# Reading a minibinder interface, mutation by mutation

Our target was the UPF0102 protein SAMN04487830_10365 from Eubacteriales, or possibly one domain of it.

Target sequence: MNSRKQGNDFEKLAANFLKTQGMTILKLNFYCKMGEVDIIAKDEEYLVFVEVKYRKSSAKGSGFEAVNFNKMRKISRVADYYMFSHHYSGDTNVRFDVVVIEEGHLKHLKNAFEYIPVC

The site combined a helical face, from Lys5 to Phe17, with the strands and loops from Ile101 to Ala112, plus Phe64.

We began with a 92-residue minibinder that had no reliably predicted position on the target: DEEDEELRALSEPEIRTVRIPTPDGSTEYDVEVQILGGFIVDLRVNGEPVNITPDSRRPSYNPPERQAELRRQGRPVLSDTELLEAARRALQ

Structure prediction before any mutation:
């Protein structure tokens, strides 16, 4: 089994988990000229951009590794592109979440990082 | 086909109840475990969520100050992390 198929299964697992939490999945594996994001979803009034991470059990301790700044910036630009191309208003509430899949369990970090504005 | 069967397994949560003793063995937690695709995705004790995700915005079921107070009273409890670990072992 190639690693690409396994990665897609974890993203589908994360999406299905989010659905069980009452979220609506809008896109899986969204790609655009600004970058990519693993899941775009809606949670009540929030448009949510989700990064999915898989890790073998924590060799480096239990702390969740934050998404690095360059990735945060790229996902923020993807959010800008998605919202513009789908006609979301500037008043739209946006949230950036992370789902971490570790051996044996799944963790969902709501509001894991802040939008990175264009300077 | 095989991919469709895998997708169904990833989409249908299973709920199990496990009994986990308190540290002194005087009573047990009745823990509801939600499992999706073989992964624990939720834990609840008497309907109250156990925080299986370190997140400053989610309250712990057994926060550190409560753990310390109960231990001082001779009534120790498991932390949220310890409850997750015990539930994982109970499901093996």
């Amino acid at each position: 089994m190639n690693s690409r198929k396994q990665g897609n299964d974890f993203e589908k697992l994360a999406a299905n988990f989010l659905k069980t939490q009452g979220m609506t999945i809008l896109k899986l594996n969204f790609y655009c000229k600004m970058g990519e994001v693993d899941i775009i979803a809606k949670d009540e009034e929030y448009l949510v951009f989700v990064e999915v991470k898989y890790r073998k059990s924590s060799a480096k301790g239990s702390g969740f590794e934050a998404v690095n700044f360059n990735k945060m910036r790229k996902i923020s630009r993807v959010a800008d592109y998605y919202m513009f191309s789908h006609h979301y208003s500037g008043d739209t509430n946006v949230r950036f979440d992370v789902v971490v899949i570790e051996e044996g369990h799944l963790k969902h970090l709501k509001n894991a990082f802040e939008y990175i504005p264009v300077c | 086909d095989e991919e469709d069967e895998e997708l169904r397994a990833l989409s249908e949560p299973e709920i199990r109840t496990v009994r986990i003793p308190t540290p002194d063995g005087s009573t047990e937690y009745d823990v509801e475990v939600q499992i999706l695709g073989g992964f624990i995705v939720d834990l609840r004790v008497n309907g109250e969520p156990v925080n299986i995700t370190p997140d400053s915005r989610r309250p712990s079921y057994n926060p550190p100050e409560r753990q310390a107070e109960l231990r001082r009273q001779g009534r120790p409890v498991l932390s949220d992390t310890e409850l997750l670990e015990a539930a994982r072992r109970a499901l093996q």

Every structure and outcome here was computed, and none was measured. Each variant was made from, and compared with, the best binder so far, which I'll call the template.

## P13E/L36K

The P13E/L36K change was predicted to hurt. It put charges on the binder's first and second strands, but neither version docked convincingly, so contacts could not tell us why. We kept the starting template.

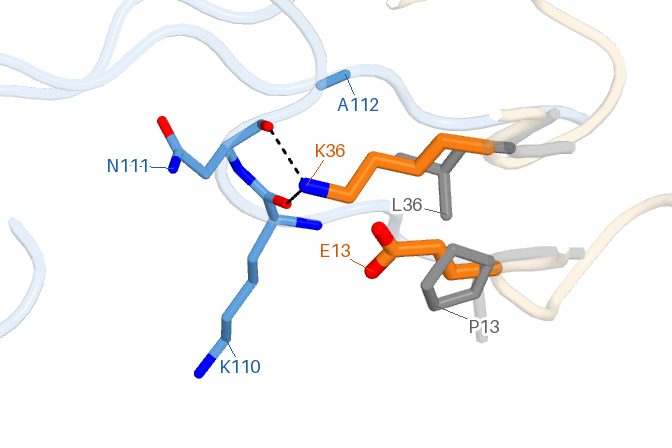
P13E/L36K near target Lys110, Asn111 and Ala112, with old side chains gray, new ones orange and target residues blue. The close-ups each come from a single predicted structure, whose polar contacts are dashed; the discussion ignores those that don't recur across predictions.

## F39H

The F39H variant's modelled grip was looser than before. A smaller, more polar ring on the third strand left the binder's placement unresolved, with no dependable contacts to interpret. The template stayed.

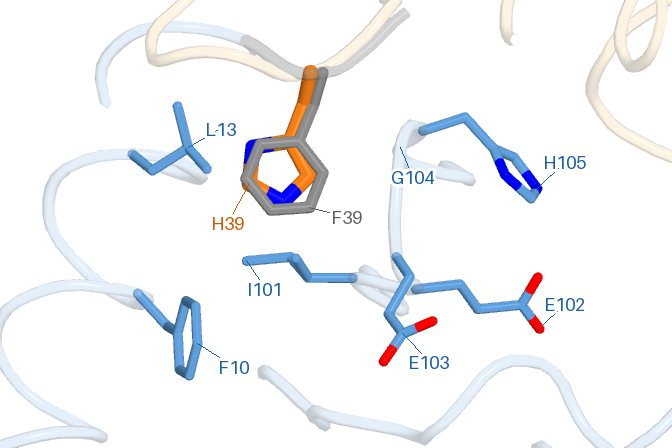
F39H with target Phe10, Leu13 and Ile101 through His105.

## E6R/F39Y/R88Y

Predicted binding strength for E6R/F39Y/R88Y was higher than for the template, and now we had an interface to look at. Arg6, on the binder's first helix, formed a salt bridge with target Asp9, though it also lay near the like-charged target Lys5. Tyr39 nestled against target Leu13, Ile101, Gly104, His105 and Leu106, and hydrogen-bonded to the backbone of target Glu102. Tyr88, on the third helix, touched target Gly104 and bonded to its backbone.

Tyrosine offers a broad ring and a hydroxyl, which plausibly suited this mix of greasy side chains and exposed backbone. We could not divide the credit, and all three mutations went forward.

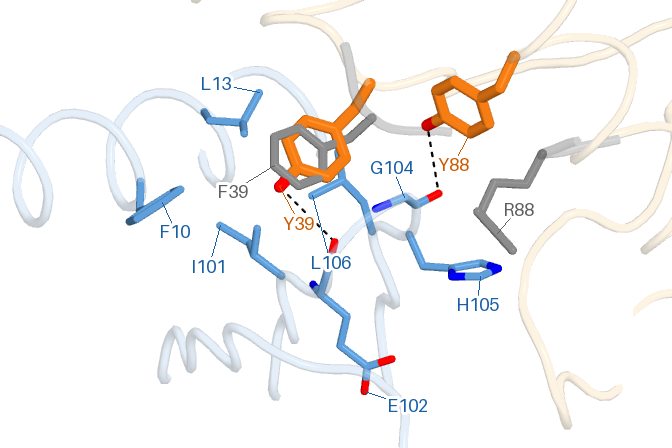
F39Y and R88Y with target Phe10, Leu13, Ile101 and Gly104 through Leu106.

## L84S

The L84S change seemed to help in the model. Leucine, on the third helix, had rested against target His105; serine kept that contact and added a backbone hydrogen bond. Binder Ile40 now also touched that histidine and paired its backbone with target Gly104 and Leu106, as strands do in a sheet. Some packing was lost, including binder Tyr39 against target Leu106, but the smaller side chain may have let the strands close up. This became the template.

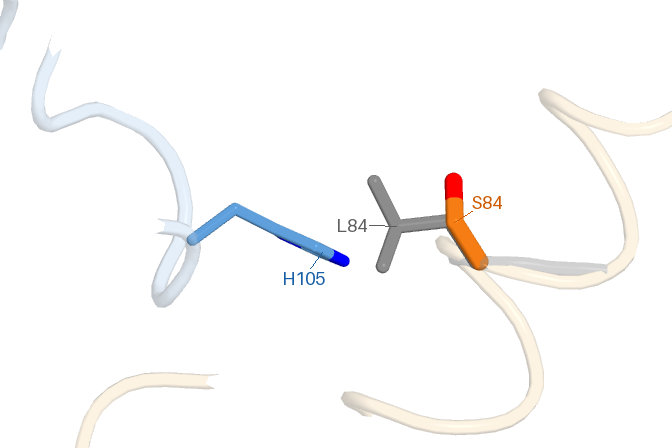
L84S beside target His105.

## E48K/T81E

The E48K/T81E variant's predicted grip was far looser, and its docking became uncertain. Neither Glu48, in a loop, nor Thr81, on the third helix, had consistently touched the target, so their contacts offered no explanation. We left both mutations behind.

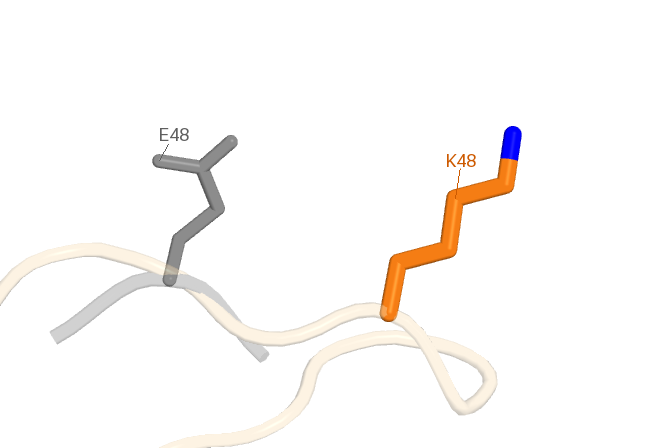
E48K, with no target residue close enough to draw.

## S11F/I40R

Computed binding strength for S11F/I40R fell far below the template's, and no clear binding mode survived. Ser11, on the first helix, had only grazed target Thr20, while Ile40 had paired with the target's strand. A bulky ring might have crowded the first spot, or a long charged chain disturbed the second. Neither was kept.

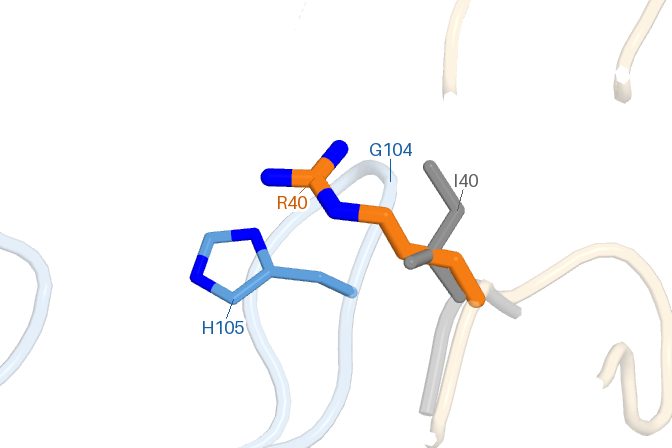
I40R with target Gly104 and His105.

## T22S/Y39F/I52V/Y88R

The T22S/Y39F/I52V/Y88R change was predicted to hurt badly, leaving the complex ill-defined. Thr22 had made no lasting contact, but binder Ile52 had formed a backbone hydrogen bond to target Lys107. Tyr39 lost its hydroxyl beside target Phe10, Leu13, Ile101 and Gly104, and Tyr88 lost the ring that had covered target Glu103 through His105. Undoing both tyrosines was a plausible cause, though not an isolated one. The template stood.

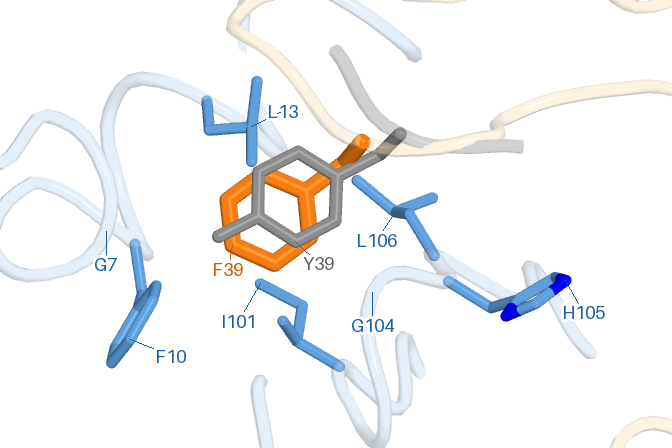
Y39F with target Phe10, Leu13, Ile101 and Gly104 through Leu106.

## T81E

With T81E alone, the modelled grip was far looser than before, and the binder's position was again in doubt. Adding this negative charge was enough to upset the current template, although Thr81 had no persistent target contact to explain why. We kept threonine.

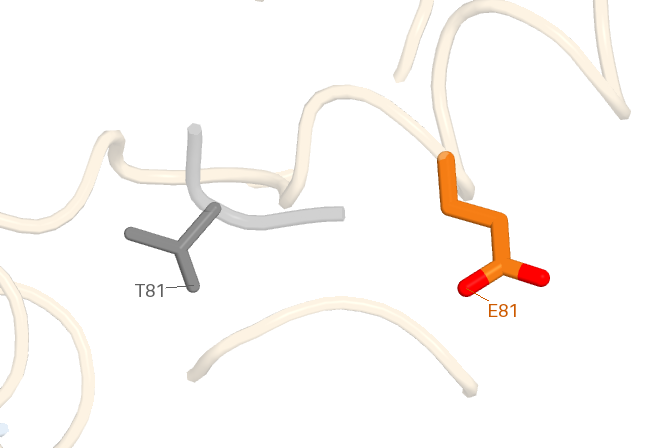
T81E, with no target residue within drawing range.

## S84R

Predicted binding strength for S84R was far lower than for the template, with no trustworthy docking. Serine had sat snugly against target His105, and arginine was probably too large there, consistent with serine's advantage over leucine. Serine stayed.

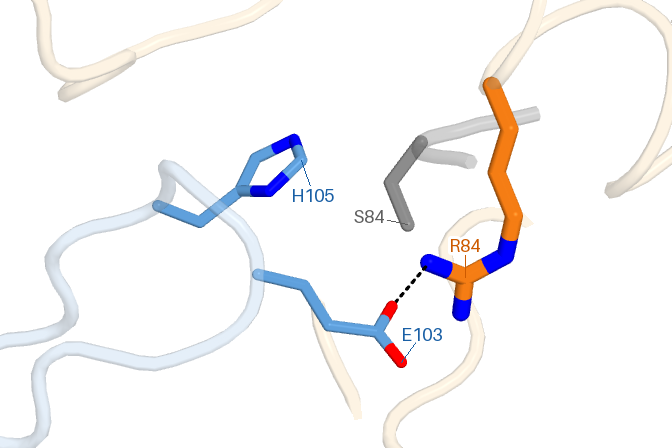
S84R with target Glu103 and His105.

## G38A/V41M/D55N/Y88L

The G38A/V41M/D55N/Y88L change seemed very damaging in the model, which could no longer place the binder. In the loops, Gly38 had lacked regular contacts and Asp55 had just brushed target Phe64. Val41, on the third strand, had fitted against target Phe17 and Leu106, where methionine may have been too long. The Tyr88 ring disappeared too, so blame was unclear. We kept none of them.

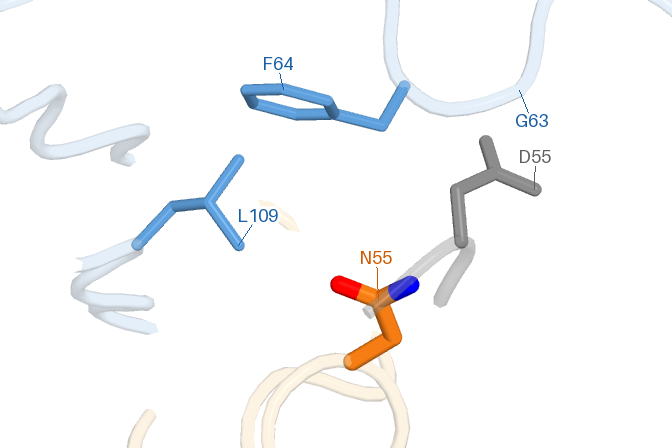
D55N with target Gly63, Phe64 and Leu109.

## T22S/S84L

The T22S/S84L variant's predicted grip was looser than before. Loop position 22 stayed out of regular contact. With leucine back at 84, the binder shifted, and that position lost both its packing and its hydrogen bond with target His105. This again suggested a preference for a small residue, and the template was unchanged.

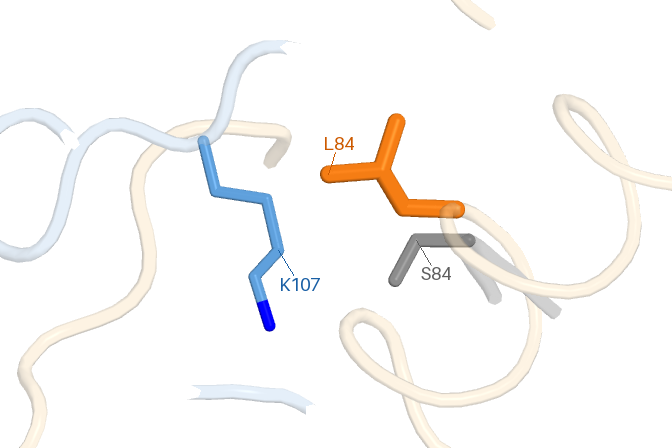
S84L near target Lys107.

## I40T

Computed binding strength for I40T was lower than for the template. Threonine, branched like isoleucine, preserved the backbone pairing with target Gly104 and Leu106 and still touched target His105. But binder Ser84 lost hold of that histidine, despite a new salt bridge between binder Glu3 and target Lys5. Isoleucine's larger nonpolar surface perhaps supported the arrangement around the histidine, and we retained it.

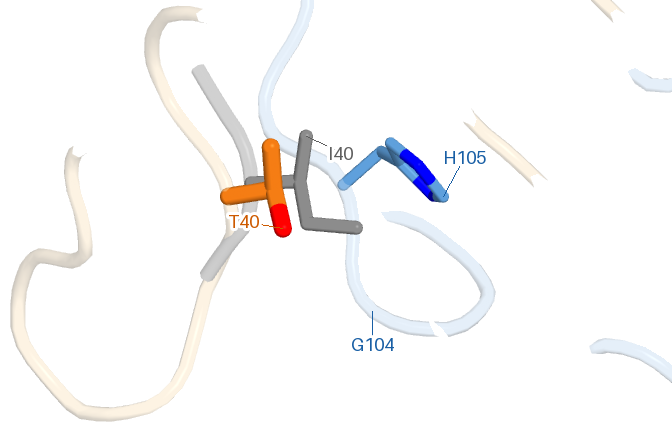
I40T with target Gly104 and His105.

## D55N

The D55N change on its own was predicted to hurt. Where aspartate had skimmed target Phe64, the neutral asparagine lay against target Gly63 and Phe64 and hydrogen-bonded to their backbones. Binder Pro54 reached target Val100 and Glu102, and binder Glu3 bridged to target Lys5, while binder Thr53 left target Lys107. These mostly favorable-looking contacts did not explain the decline. Aspartate stayed.

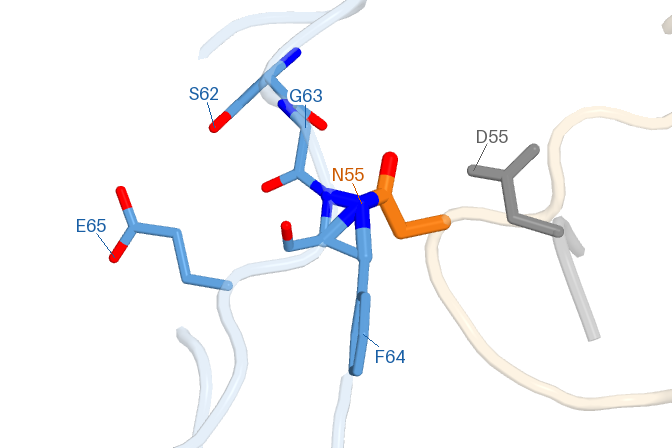
D55N with target Ser62 through Glu65.

## I40M/Y88R

The I40M/Y88R variant's modelled grip was far looser, with no settled orientation. Methionine removed the branching at the paired strand, and arginine replaced the ring lying across target Glu103 through His105. Either could have unsettled this stretch, and neither went forward.

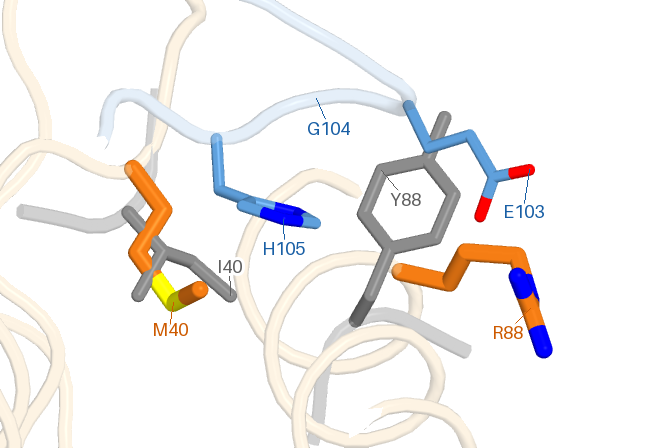
I40M/Y88R with target Glu103, Gly104 and His105.

## T53S/P54G/S56E/T81E

Predicted binding strength for T53S/P54G/S56E/T81E was higher than for the template. In the binder's loop, Thr53 had pressed on target Lys107 and Leu109, and Pro54 on target Lys107. Their smaller replacements made only glancing contacts, Ser53 with target Phe64 and Lys107 through Leu109, and Gly54 with target Phe64. Neither new glutamate engaged the target consistently.

Binder Arg57, however, gained hydrogen bonds to the backbones of target Lys110 and Asn111, perhaps because a more flexible loop let it reach them. Notice that T81E, so costly alone, was tolerated in this company. All four entered the template.

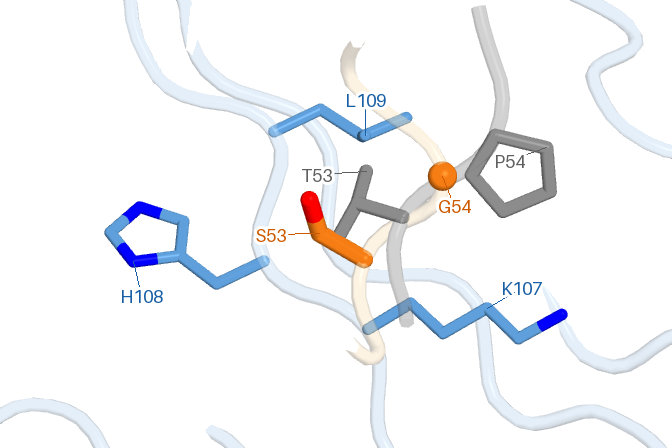
T53S and P54G with target Lys107, His108 and Leu109.

## L10W/L36V/Y88M

The L10W/L36V/Y88M change was predicted to do serious harm, and the docking lost definition. Binder Leu10 had met target Leu13 and Asn16, and binder Leu36 had covered target Leu13, Asn16 and Phe17. Tryptophan may have crowded this helical face while valine fell short of it. With Tyr88 also gone, we could not separate the causes, and the template held.

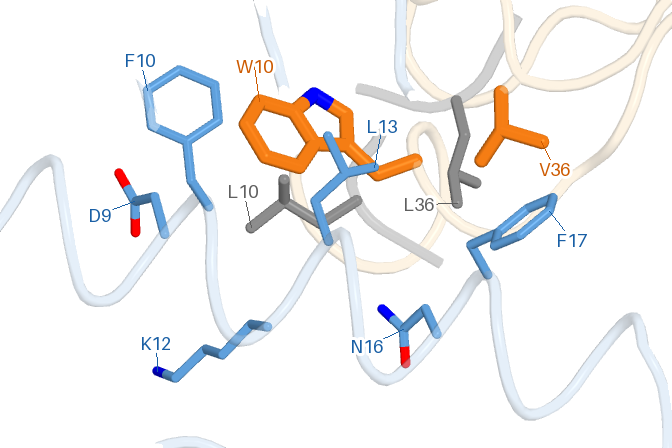
L10W and L36V with target Asp9, Leu13, Asn16 and Phe17.

## L36K/R57F/Y88L

The L36K/R57F/Y88L variant's computed grip was far looser, and its placement unreliable. Lysine brought charge to a spot facing the greasy target Leu13 and Phe17. Phenylalanine could not supply Arg57's side-chain hydrogen bonds, and leucine removed the ring at 88. Any of these might have mattered, and all were dropped.

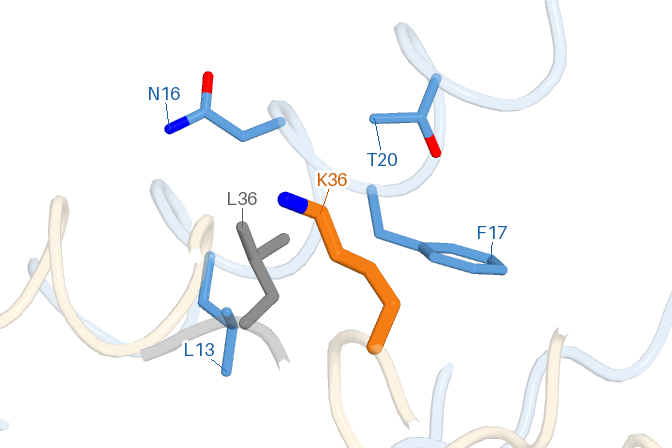
L36K with target Leu13, Asn16, Phe17 and Thr20.

## P13T/Q67V

Predicted binding strength for P13T/Q67V was far higher than for the template. Neither position, on the first strand and second helix, held a target contact before or after. Binder Leu7 gained packing against target Lys12 and binder Leu10 left target Leu13, which hardly explained so large a gain. Replacing proline may have regularized the strand, but that was conjecture. Both mutations were kept.

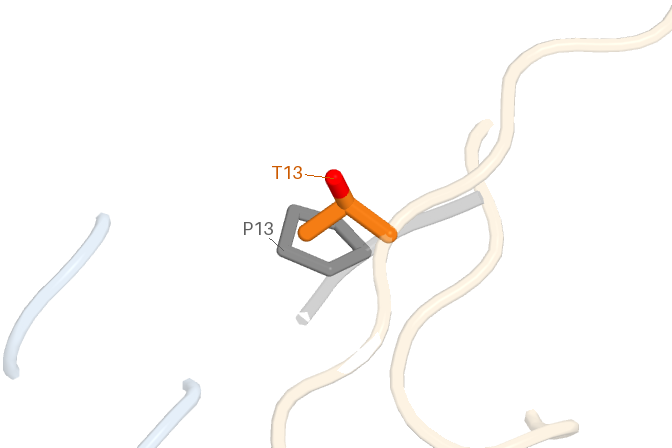
P13T, with no target residue near enough to show.

## What the target favored

That last variant was the overall best, with a confidently modelled interface and far better predicted binding than the start.

Final sequence: DEEDERLRALSETEIRTVRIPTPDGSTEYDVEVQILGGYIVDLRVNGEPVNISGDERRPSYNPPERVAELRRQGRPVLSDEELSEAAYRALQ

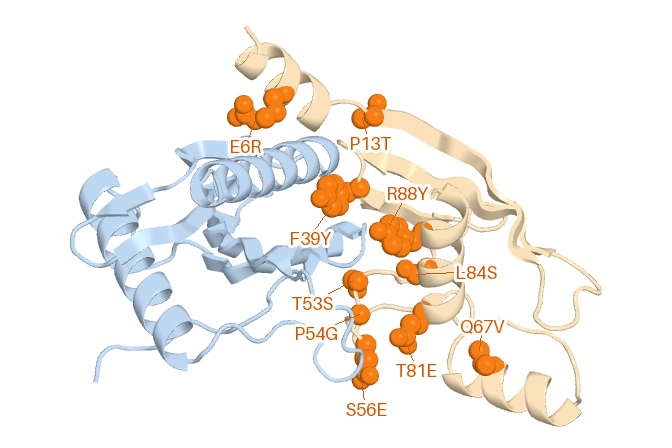
The final complex, with the target pale blue, the binder pale orange and side chains that differ from the start as orange spheres.

The predictions favored a binder strand paired with target Gly104 and Leu106, carrying isoleucine at 40, with a small serine at 84 hydrogen-bonding to target His105. Binder Leu36, Tyr39 and Val41 supplied nonpolar surface for the patch formed by target Phe10, Leu13, Phe17, Ile101 and Leu106, while binder Tyr88 covered target Glu103 through His105. At the edges, binder Arg6 met target Asp9, and binder Arg57 bonded to the backbones of target Lys110 and Asn111. Support for most of these roles came from contacts and combined mutations.

The clearest things to avoid were bulk at 84, threonine at 40 and asparagine at 55. Every variant that gave up Tyr88 or put lysine at 36 also fared worse, though always alongside other mutations. Beyond that, the predictions favored judging each mutation in its whole binder, since extra contacts did not guarantee a gain and positions away from the interface could matter greatly.